# A nanobody against a Rickettsieae peptidase M15 family protein

Target sequence, possibly a single domain of the protein: MYKKLSRKYYIPYFTHSELACKQTGKIVLAEGFAEKLIELRNIFGKSMPVVSGCRTREYNTKIKGAKNSFHIYDYPHHSGKGCCAVDIATTDSNYRGNLTALAWSLGWSVGIHKNFLHIDRRIDYTTSNQIMFLYD

Starting nanobody, numbered sequentially along the chain: QVQLVESGGGLVQAGGSLRLSCAASGSIFSLFAAGWYRQAPGKQRELVATIISGGNAFYADSVKGRFTISRDNAKNTVYLQMNSLKPEDTAVYYCRHLFLGKRIFLSYWGQGTQVTVSS

Predicted structure:
């Protein structure tokens, strides 16, 4: 069962449009994910501009995302049954290094792209270890 | 092969101080980040503090203002200065190092050191 974010339930620090699927406008987060995102933001203490949150499976395929991307909310492929990933817009080396190190330290998996950092909570919803990787 | 050895734990009265050390040996990669974690009996391991290669540090709310993480690059050693200790700080403390390899990141854990704070 997916946990749906209602209009009266706001995640501190993050707008609806940041987290919503660009095609549907819907937000469906894996259970417990919002709390982990808030924790990271609180400790980091700086703005985290989200350029991608929730994705439908269809939209994810269109943008050439991984088949079982942790952004996908409308197809169950892990125990959280909702989005448990965000992409944070950043090109500043200091910002990127700080956020990467802190997110990793808090149990996030981190993907490093030239224009953004992908972070996800796969360790909460799968048997996978946390990983860190570079986009090509 | 990298090995991390923690030291400096022990028994201390509430209000006291301890300094933990985490010495790395066999390192073949640049240290990207280091952190201290703790695990009390029956609880999950939690982040206490982390420091990156540029010197910036982050702290869990429960230890802000009392604990300071630092590093000595010449000695390949990371420290946790723990002041104003409380009984709830009682735990096994682990260090963790994140190294940047050529195109990969490698993470290593220490064996842990016991800290016991008595009232």

The structures here are computed, and every change in binding is a prediction rather than a measurement.

## CDR2 and the base of CDR3

The first design puts valine in place of both Phe58 and Arg96 of the nanobody. By the model's reckoning, it binds far more weakly than the starting design, our incumbent. Phe58, in CDR2, lies against the target's Ile43, Phe44, Asn98 and Leu102, while Arg96, in CDR3, rests on target Trp104 and hydrogen-bonds to Gln130. Valine has neither's reach, but the variant cannot be placed reliably, and the two losses cannot be separated.

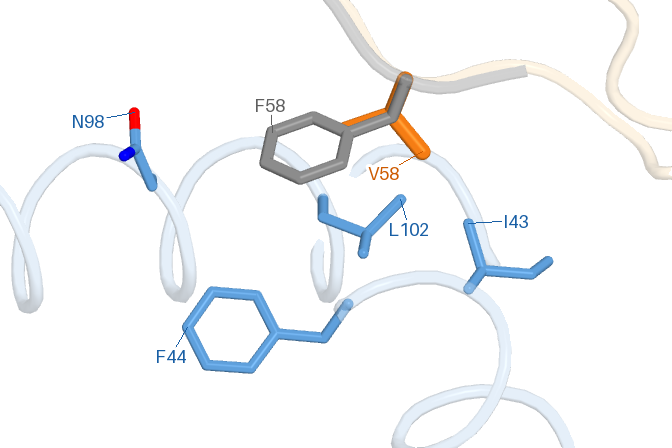
Valine in place of Phe58, laid onto the earlier pose, with the old side chain gray, the new one orange and target Ile43, Phe44, Asn98 and Leu102 blue. Only one of the repeated predictions is pictured each time, with dashes for its possible hydrogen bonds; the text counts only contacts that most of the models share.

Next come threonine in place of Ile52 and, again, valine in place of Phe58. Built from the incumbent, this design is the weaker predicted binder. The binder's Ile52 had touched target Asn98 and Ala101, so both replacements trim the same CDR2 surface. Without a trustworthy pose, neither can be singled out.

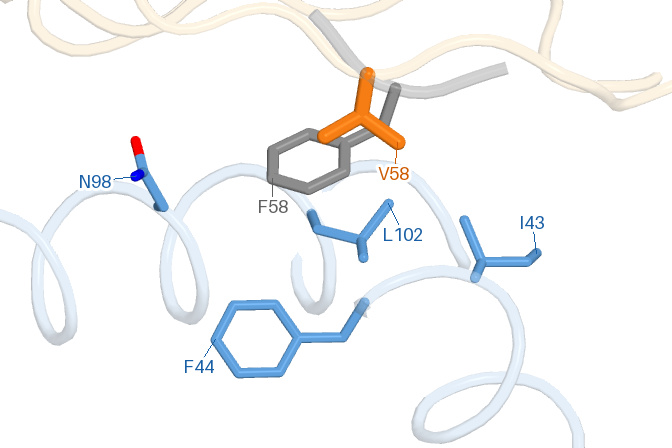
Valine in place of Phe58, with target Ile43, Phe44, Asn98 and Leu102.

With valine in place of Tyr59 and histidine in place of Arg96, the predicted effect on binding is strongly unfavorable. The binder's Tyr59 only grazes target Ile43, which makes the shorter side chain at 96 the more obvious suspect. That is a guess, since the replacements come together and the pose is uncertain.

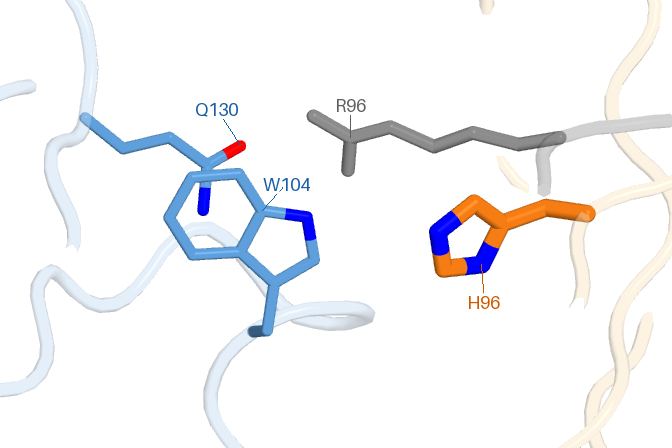
Histidine in place of Arg96, with target Trp104 and Gln130.

## CDR3 and the CDR2 face

Threonine in place of the binder's Ile104 gives, by the model's reckoning, a stronger binder, and it becomes the incumbent. The isoleucine had no steady target contact, and threonine only brushes target Trp104 and Met132. The larger change is next door, where binder Phe105 gains contacts with target Thr100 and Trp104. Meanwhile binder Thr50 lets go of target Ser105, and Arg96 no longer rests on Trp104. I read the gain as indirect, with the loop settling to seat Phe105 better.

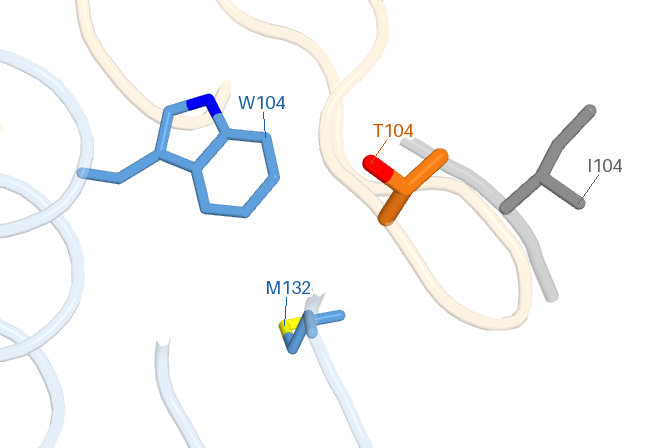
Threonine in place of Ile104, with the old binder laid onto the new pose beside target Trp104 and Met132.

A design with glycine in place of Phe58 is, against this new incumbent, much the weaker predicted binder. Glycine leaves no side chain to cover the largely hydrophobic patch of target Ile43, Phe44 and Leu102, and it may loosen the backbone too. No dependable pose emerges.

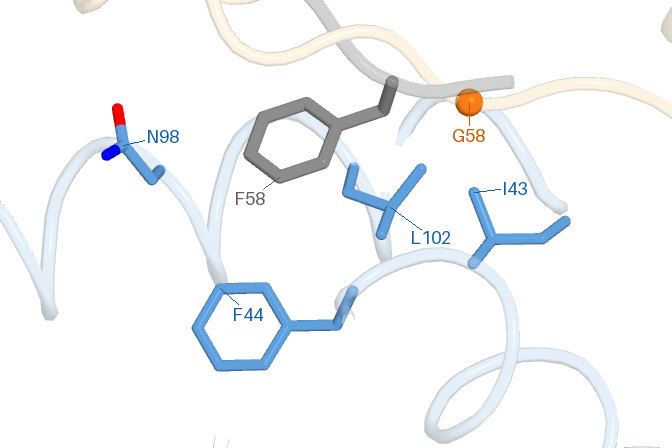
Glycine in place of Phe58, with target Ile43, Phe44, Asn98 and Leu102.

For methionine in place of Phe105 with leucine in place of Ser107, the computed effect is heavily unfavorable. The binder's Phe105 fits against target Thr100, Trp104 and Met132, whereas Ser107 just skims Trp104. A flexible chain may stand in poorly for the flat ring, or leucine may crowd the tryptophan. The pose is too uncertain to say which.

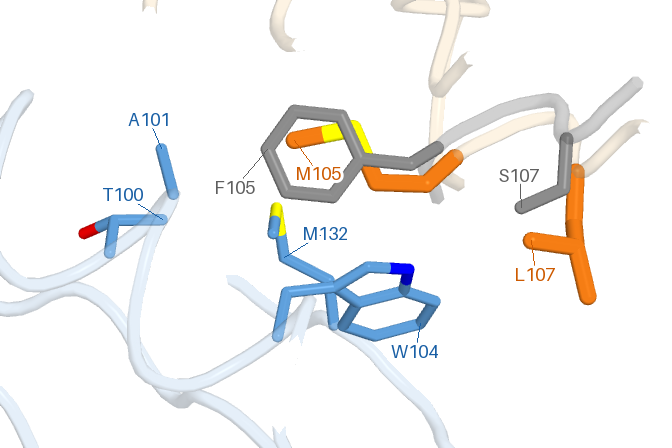
Methionine in place of Phe105 and leucine in place of Ser107, with target Thr100, Ala101, Trp104 and Met132.

Now take valine in place of the binder's Leu98 and alanine in place of its Ser107. The model reckons this a far weaker binder than the incumbent. Leu98 leans on target Trp104, and valine, a carbon shorter, may fall short of the ring. Alanine also removes a hydroxyl nearby, however, and there is no reliable pose to consult.

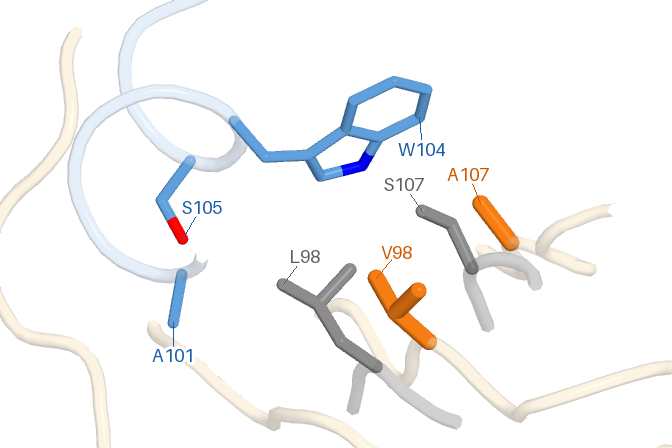
Valine in place of Leu98 and alanine in place of Ser107, with target Ala101, Trp104 and Ser105.

Another design carries leucine in place of Phe58 and tyrosine in place of Phe105. It is by far the weaker predicted binder, and it cannot be positioned with confidence. Two aromatic contacts change at once: the binder loses the ring facing target Phe44 and adds a hydroxyl to the ring beside target Trp104 and Met132.

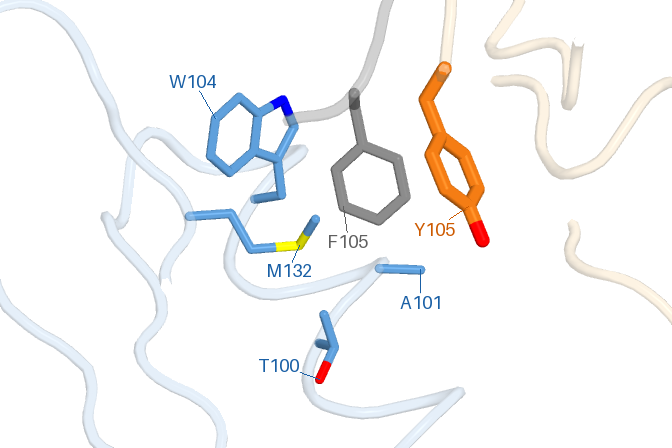
Tyrosine in place of Phe105, laid onto the earlier pose, with target Thr100, Ala101, Trp104 and Met132.

Leucine in place of Phe58, on its own, has a strongly unfavorable predicted effect, again with no settled pose. Hydrophobicity alone seems insufficient here, and the patch around target Phe44 probably needs the breadth of a ring. This replacement could account for the previous result by itself, so tyrosine at binder position 105 remains unjudged.

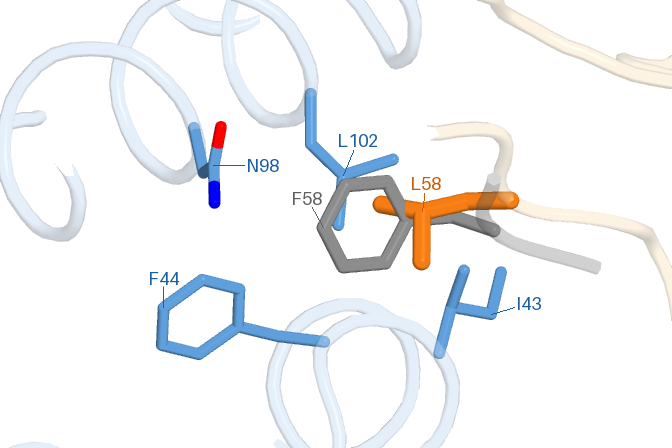
Leucine in place of Phe58, with target Ile43, Phe44, Asn98 and Leu102.

## Around target Asn98, Ala101 and Met132

Threonine in place of Ile52 returns, this time alone. By the model's reckoning it binds more strongly than the incumbent, and it takes over. The isoleucine was by now touching only target Ala101, whereas threonine sits against target Asn98 and hydrogen-bonds to it. It keeps the branched shape while offering a hydroxyl to a polar neighbor, which plausibly explains the gain. The earlier loss with this replacement therefore probably came from valine at 58, though the background also differed.

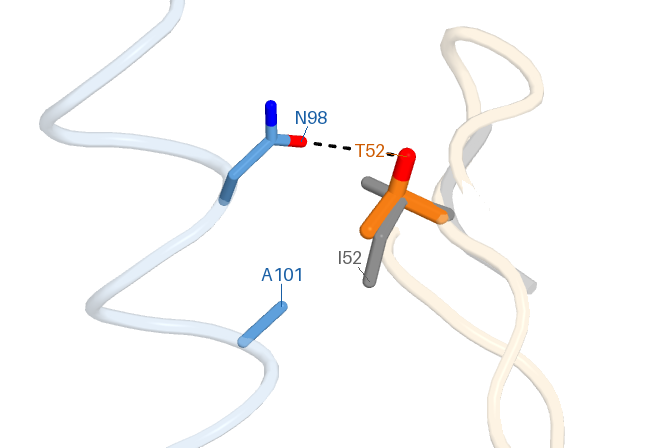
Threonine in place of Ile52, with target Asn98 and Ala101.

The design with lysine in place of Arg103 is predicted to be neither appreciably stronger nor weaker, so the incumbent stays. This CDR3 arginine has only a glancing contact with target Met132, and lysine has no steady one. The charge is kept and little seems to be lost.

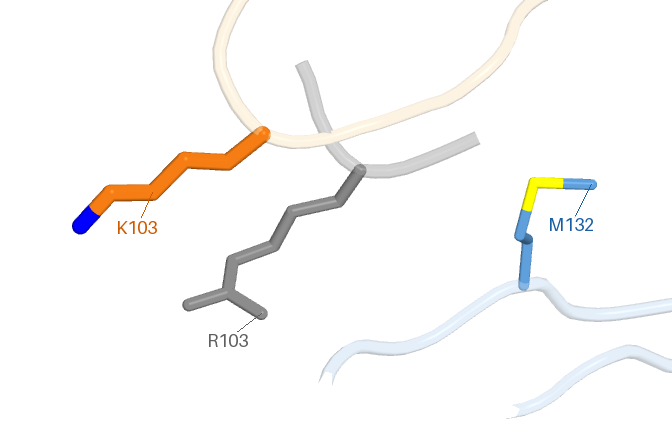
Lysine in place of Arg103, with target Met132.

With leucine in place of Phe32 in CDR1 and isoleucine in place of Leu98 in CDR3, the computed effect is favorable, and this design becomes the incumbent. Phe32 had spanned target Gly97, Thr100 and Ala101, of which leucine keeps only Ala101. Ile98 holds target Trp104 and adds Ser105. Elsewhere, binder Thr52 picks up Ala101 and Arg96 hydrogen-bonds to the backbone of Ser105, while binder Leu47 loses touch with that serine. The binder may be settling more snugly along the helix, but neither replacement can take the credit alone.

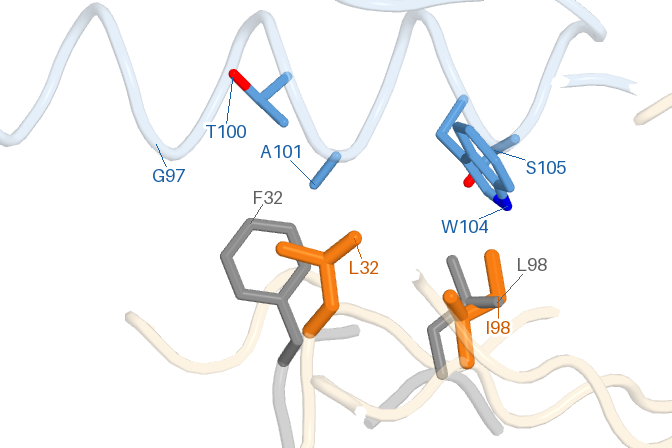
Leucine in place of Phe32 and isoleucine in place of Leu98, with target Gly97, Thr100, Ala101, Trp104 and Ser105.

## Around target Trp104 and Ser105

Asparagine in place of the binder's Ile98 makes, by the model's reckoning, a far weaker binder. It forms a hydrogen bond to target Trp104 but gives up isoleucine's packing there and against Ser105. The pose shifts, binder Leu32 and Thr52 both leave target Ala101, and Thr52 loses its bond to target Asn98. One polar contact appears to be poor payment for the nonpolar fit.

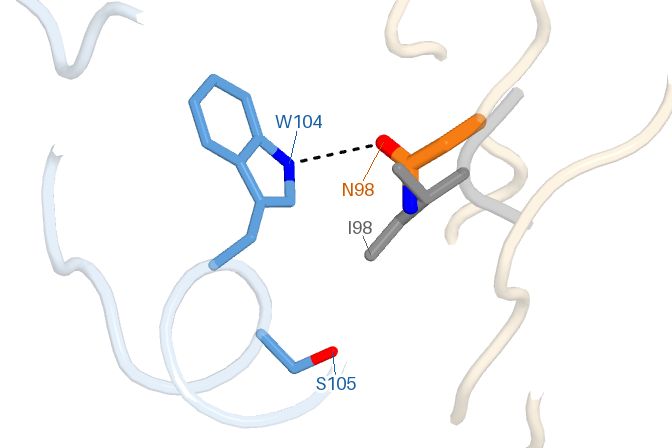
Asparagine in place of Ile98, with target Trp104 and Ser105.

Built from the same incumbent, the design with asparagine in place of Arg96 is much the weaker predicted binder. The arginine hydrogen-bonds to the backbone of target Ser105, while asparagine makes no lasting contact. It can donate hydrogen bonds too, but is presumably too short to get there, an explanation that would also fit valine and histidine at this position.

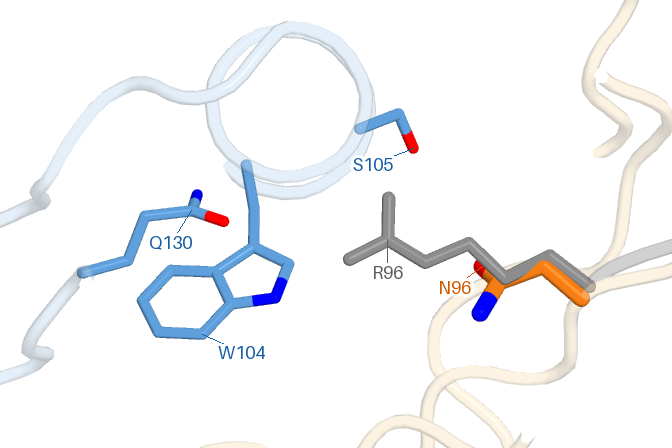
Asparagine in place of Arg96, with target Trp104, Ser105 and Gln130.

## The two flanks of the interface

For leucine in place of Asn56 with tryptophan in place of Phe105, the predicted effect is strongly unfavorable. The binder's Asn56 lies against target Asn98 and hydrogen-bonds to it, a bond leucine's side chain cannot make. Tryptophan may also be too bulky among target Thr100, Trp104 and Met132. With no credible pose, either could be responsible.

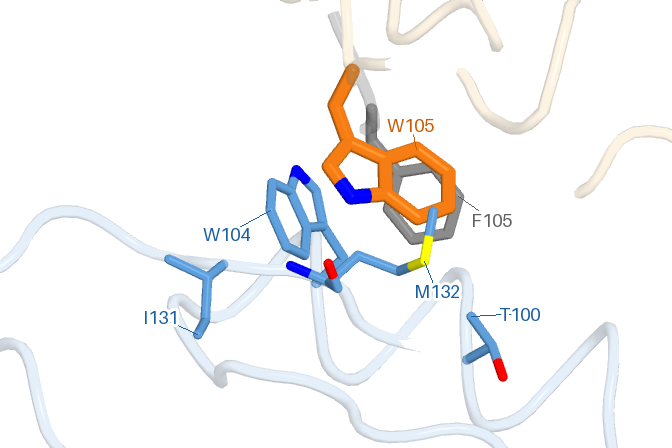
Tryptophan in place of Phe105, laid onto the earlier pose, with target Thr100, Trp104, Ile131 and Met132.

Asparagine in place of Phe58 with valine in place of Phe105 gives what the model reckons a far weaker binder, with an unresolved pose. The binder now offers a small amide to the patch around target Phe44 and a short branch to target Trp104 and Met132. Given the earlier results at 58, the asparagine alone might be enough.

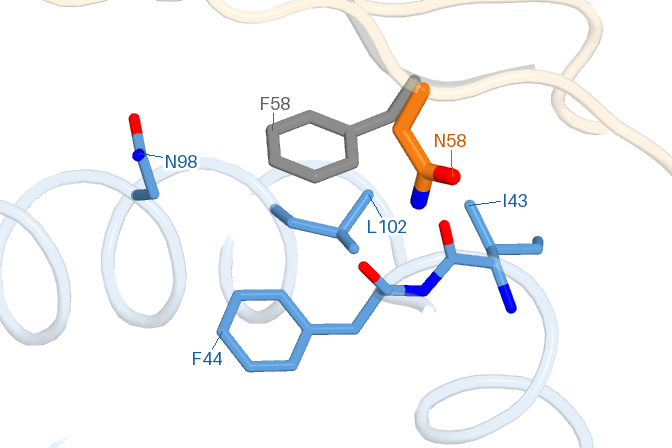
Asparagine in place of Phe58, laid onto the earlier pose, with target Ile43, Phe44, Asn98 and Leu102.

The design with isoleucine in place of Phe58 is much the weaker predicted binder beside the incumbent, and it too lacks a reliable pose. Like leucine, isoleucine is hydrophobic but probably cannot span target Ile43, Phe44, Asn98 and Leu102 as the ring does.

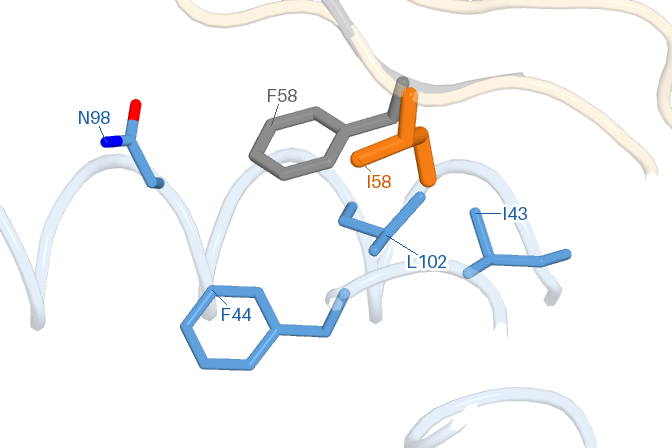
Isoleucine in place of Phe58, with target Ile43, Phe44, Asn98 and Leu102.

## What the target wants

The best design carries leucine in place of Phe32, threonine in place of Ile52, isoleucine in place of Leu98 and threonine in place of Ile104. It is predicted to bind far better than the starting nanobody, with a confidently modelled interface.

Its sequence: QVQLVESGGGLVQAGGSLRLSCAASGSIFSLLAAGWYRQAPGKQRELVATITSGGNAFYADSVKGRFTISRDNAKNTVYLQMNSLKPEDTAVYYCRHIFLGKRTFLSYWGQGTQVTVSS

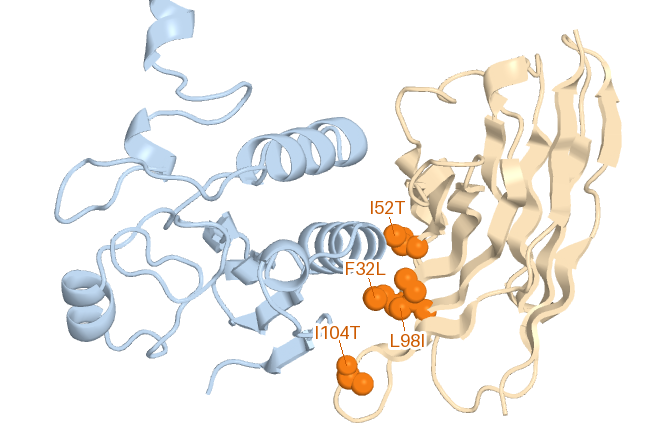
The final complex, with the target pale blue, the binder pale orange and the side chains that differ from the start as orange spheres.

The predictions favor a binder that follows the target helix from Asn98 to Leu106 with a phenylalanine on each flank. Binder Phe58 covers target Ile43, Phe44, Asn98 and Leu102, and every smaller substitute fared badly. Binder Phe105 meets target Thr100, Trp104 and Met132. It seems to benefit from threonine just before it, and it is worth keeping, although it was never replaced alone.

Between the rings, the predictions favor small polar partners for target Asn98 (binder Thr52 and Asn56), a branched hydrophobic residue at binder position 98 against target Trp104, and the long Arg96 reaching the backbone of target Ser105. The best design also has Leu32 on target Ala101, framework Tyr37 bonded to the Ser105 backbone, and framework Leu47 on target Leu106. Binder position 103 tolerates lysine. What the predictions disfavor is losing the ring at binder position 58, shortening the side chain at 96, or trading the packing at 98 for a polar contact.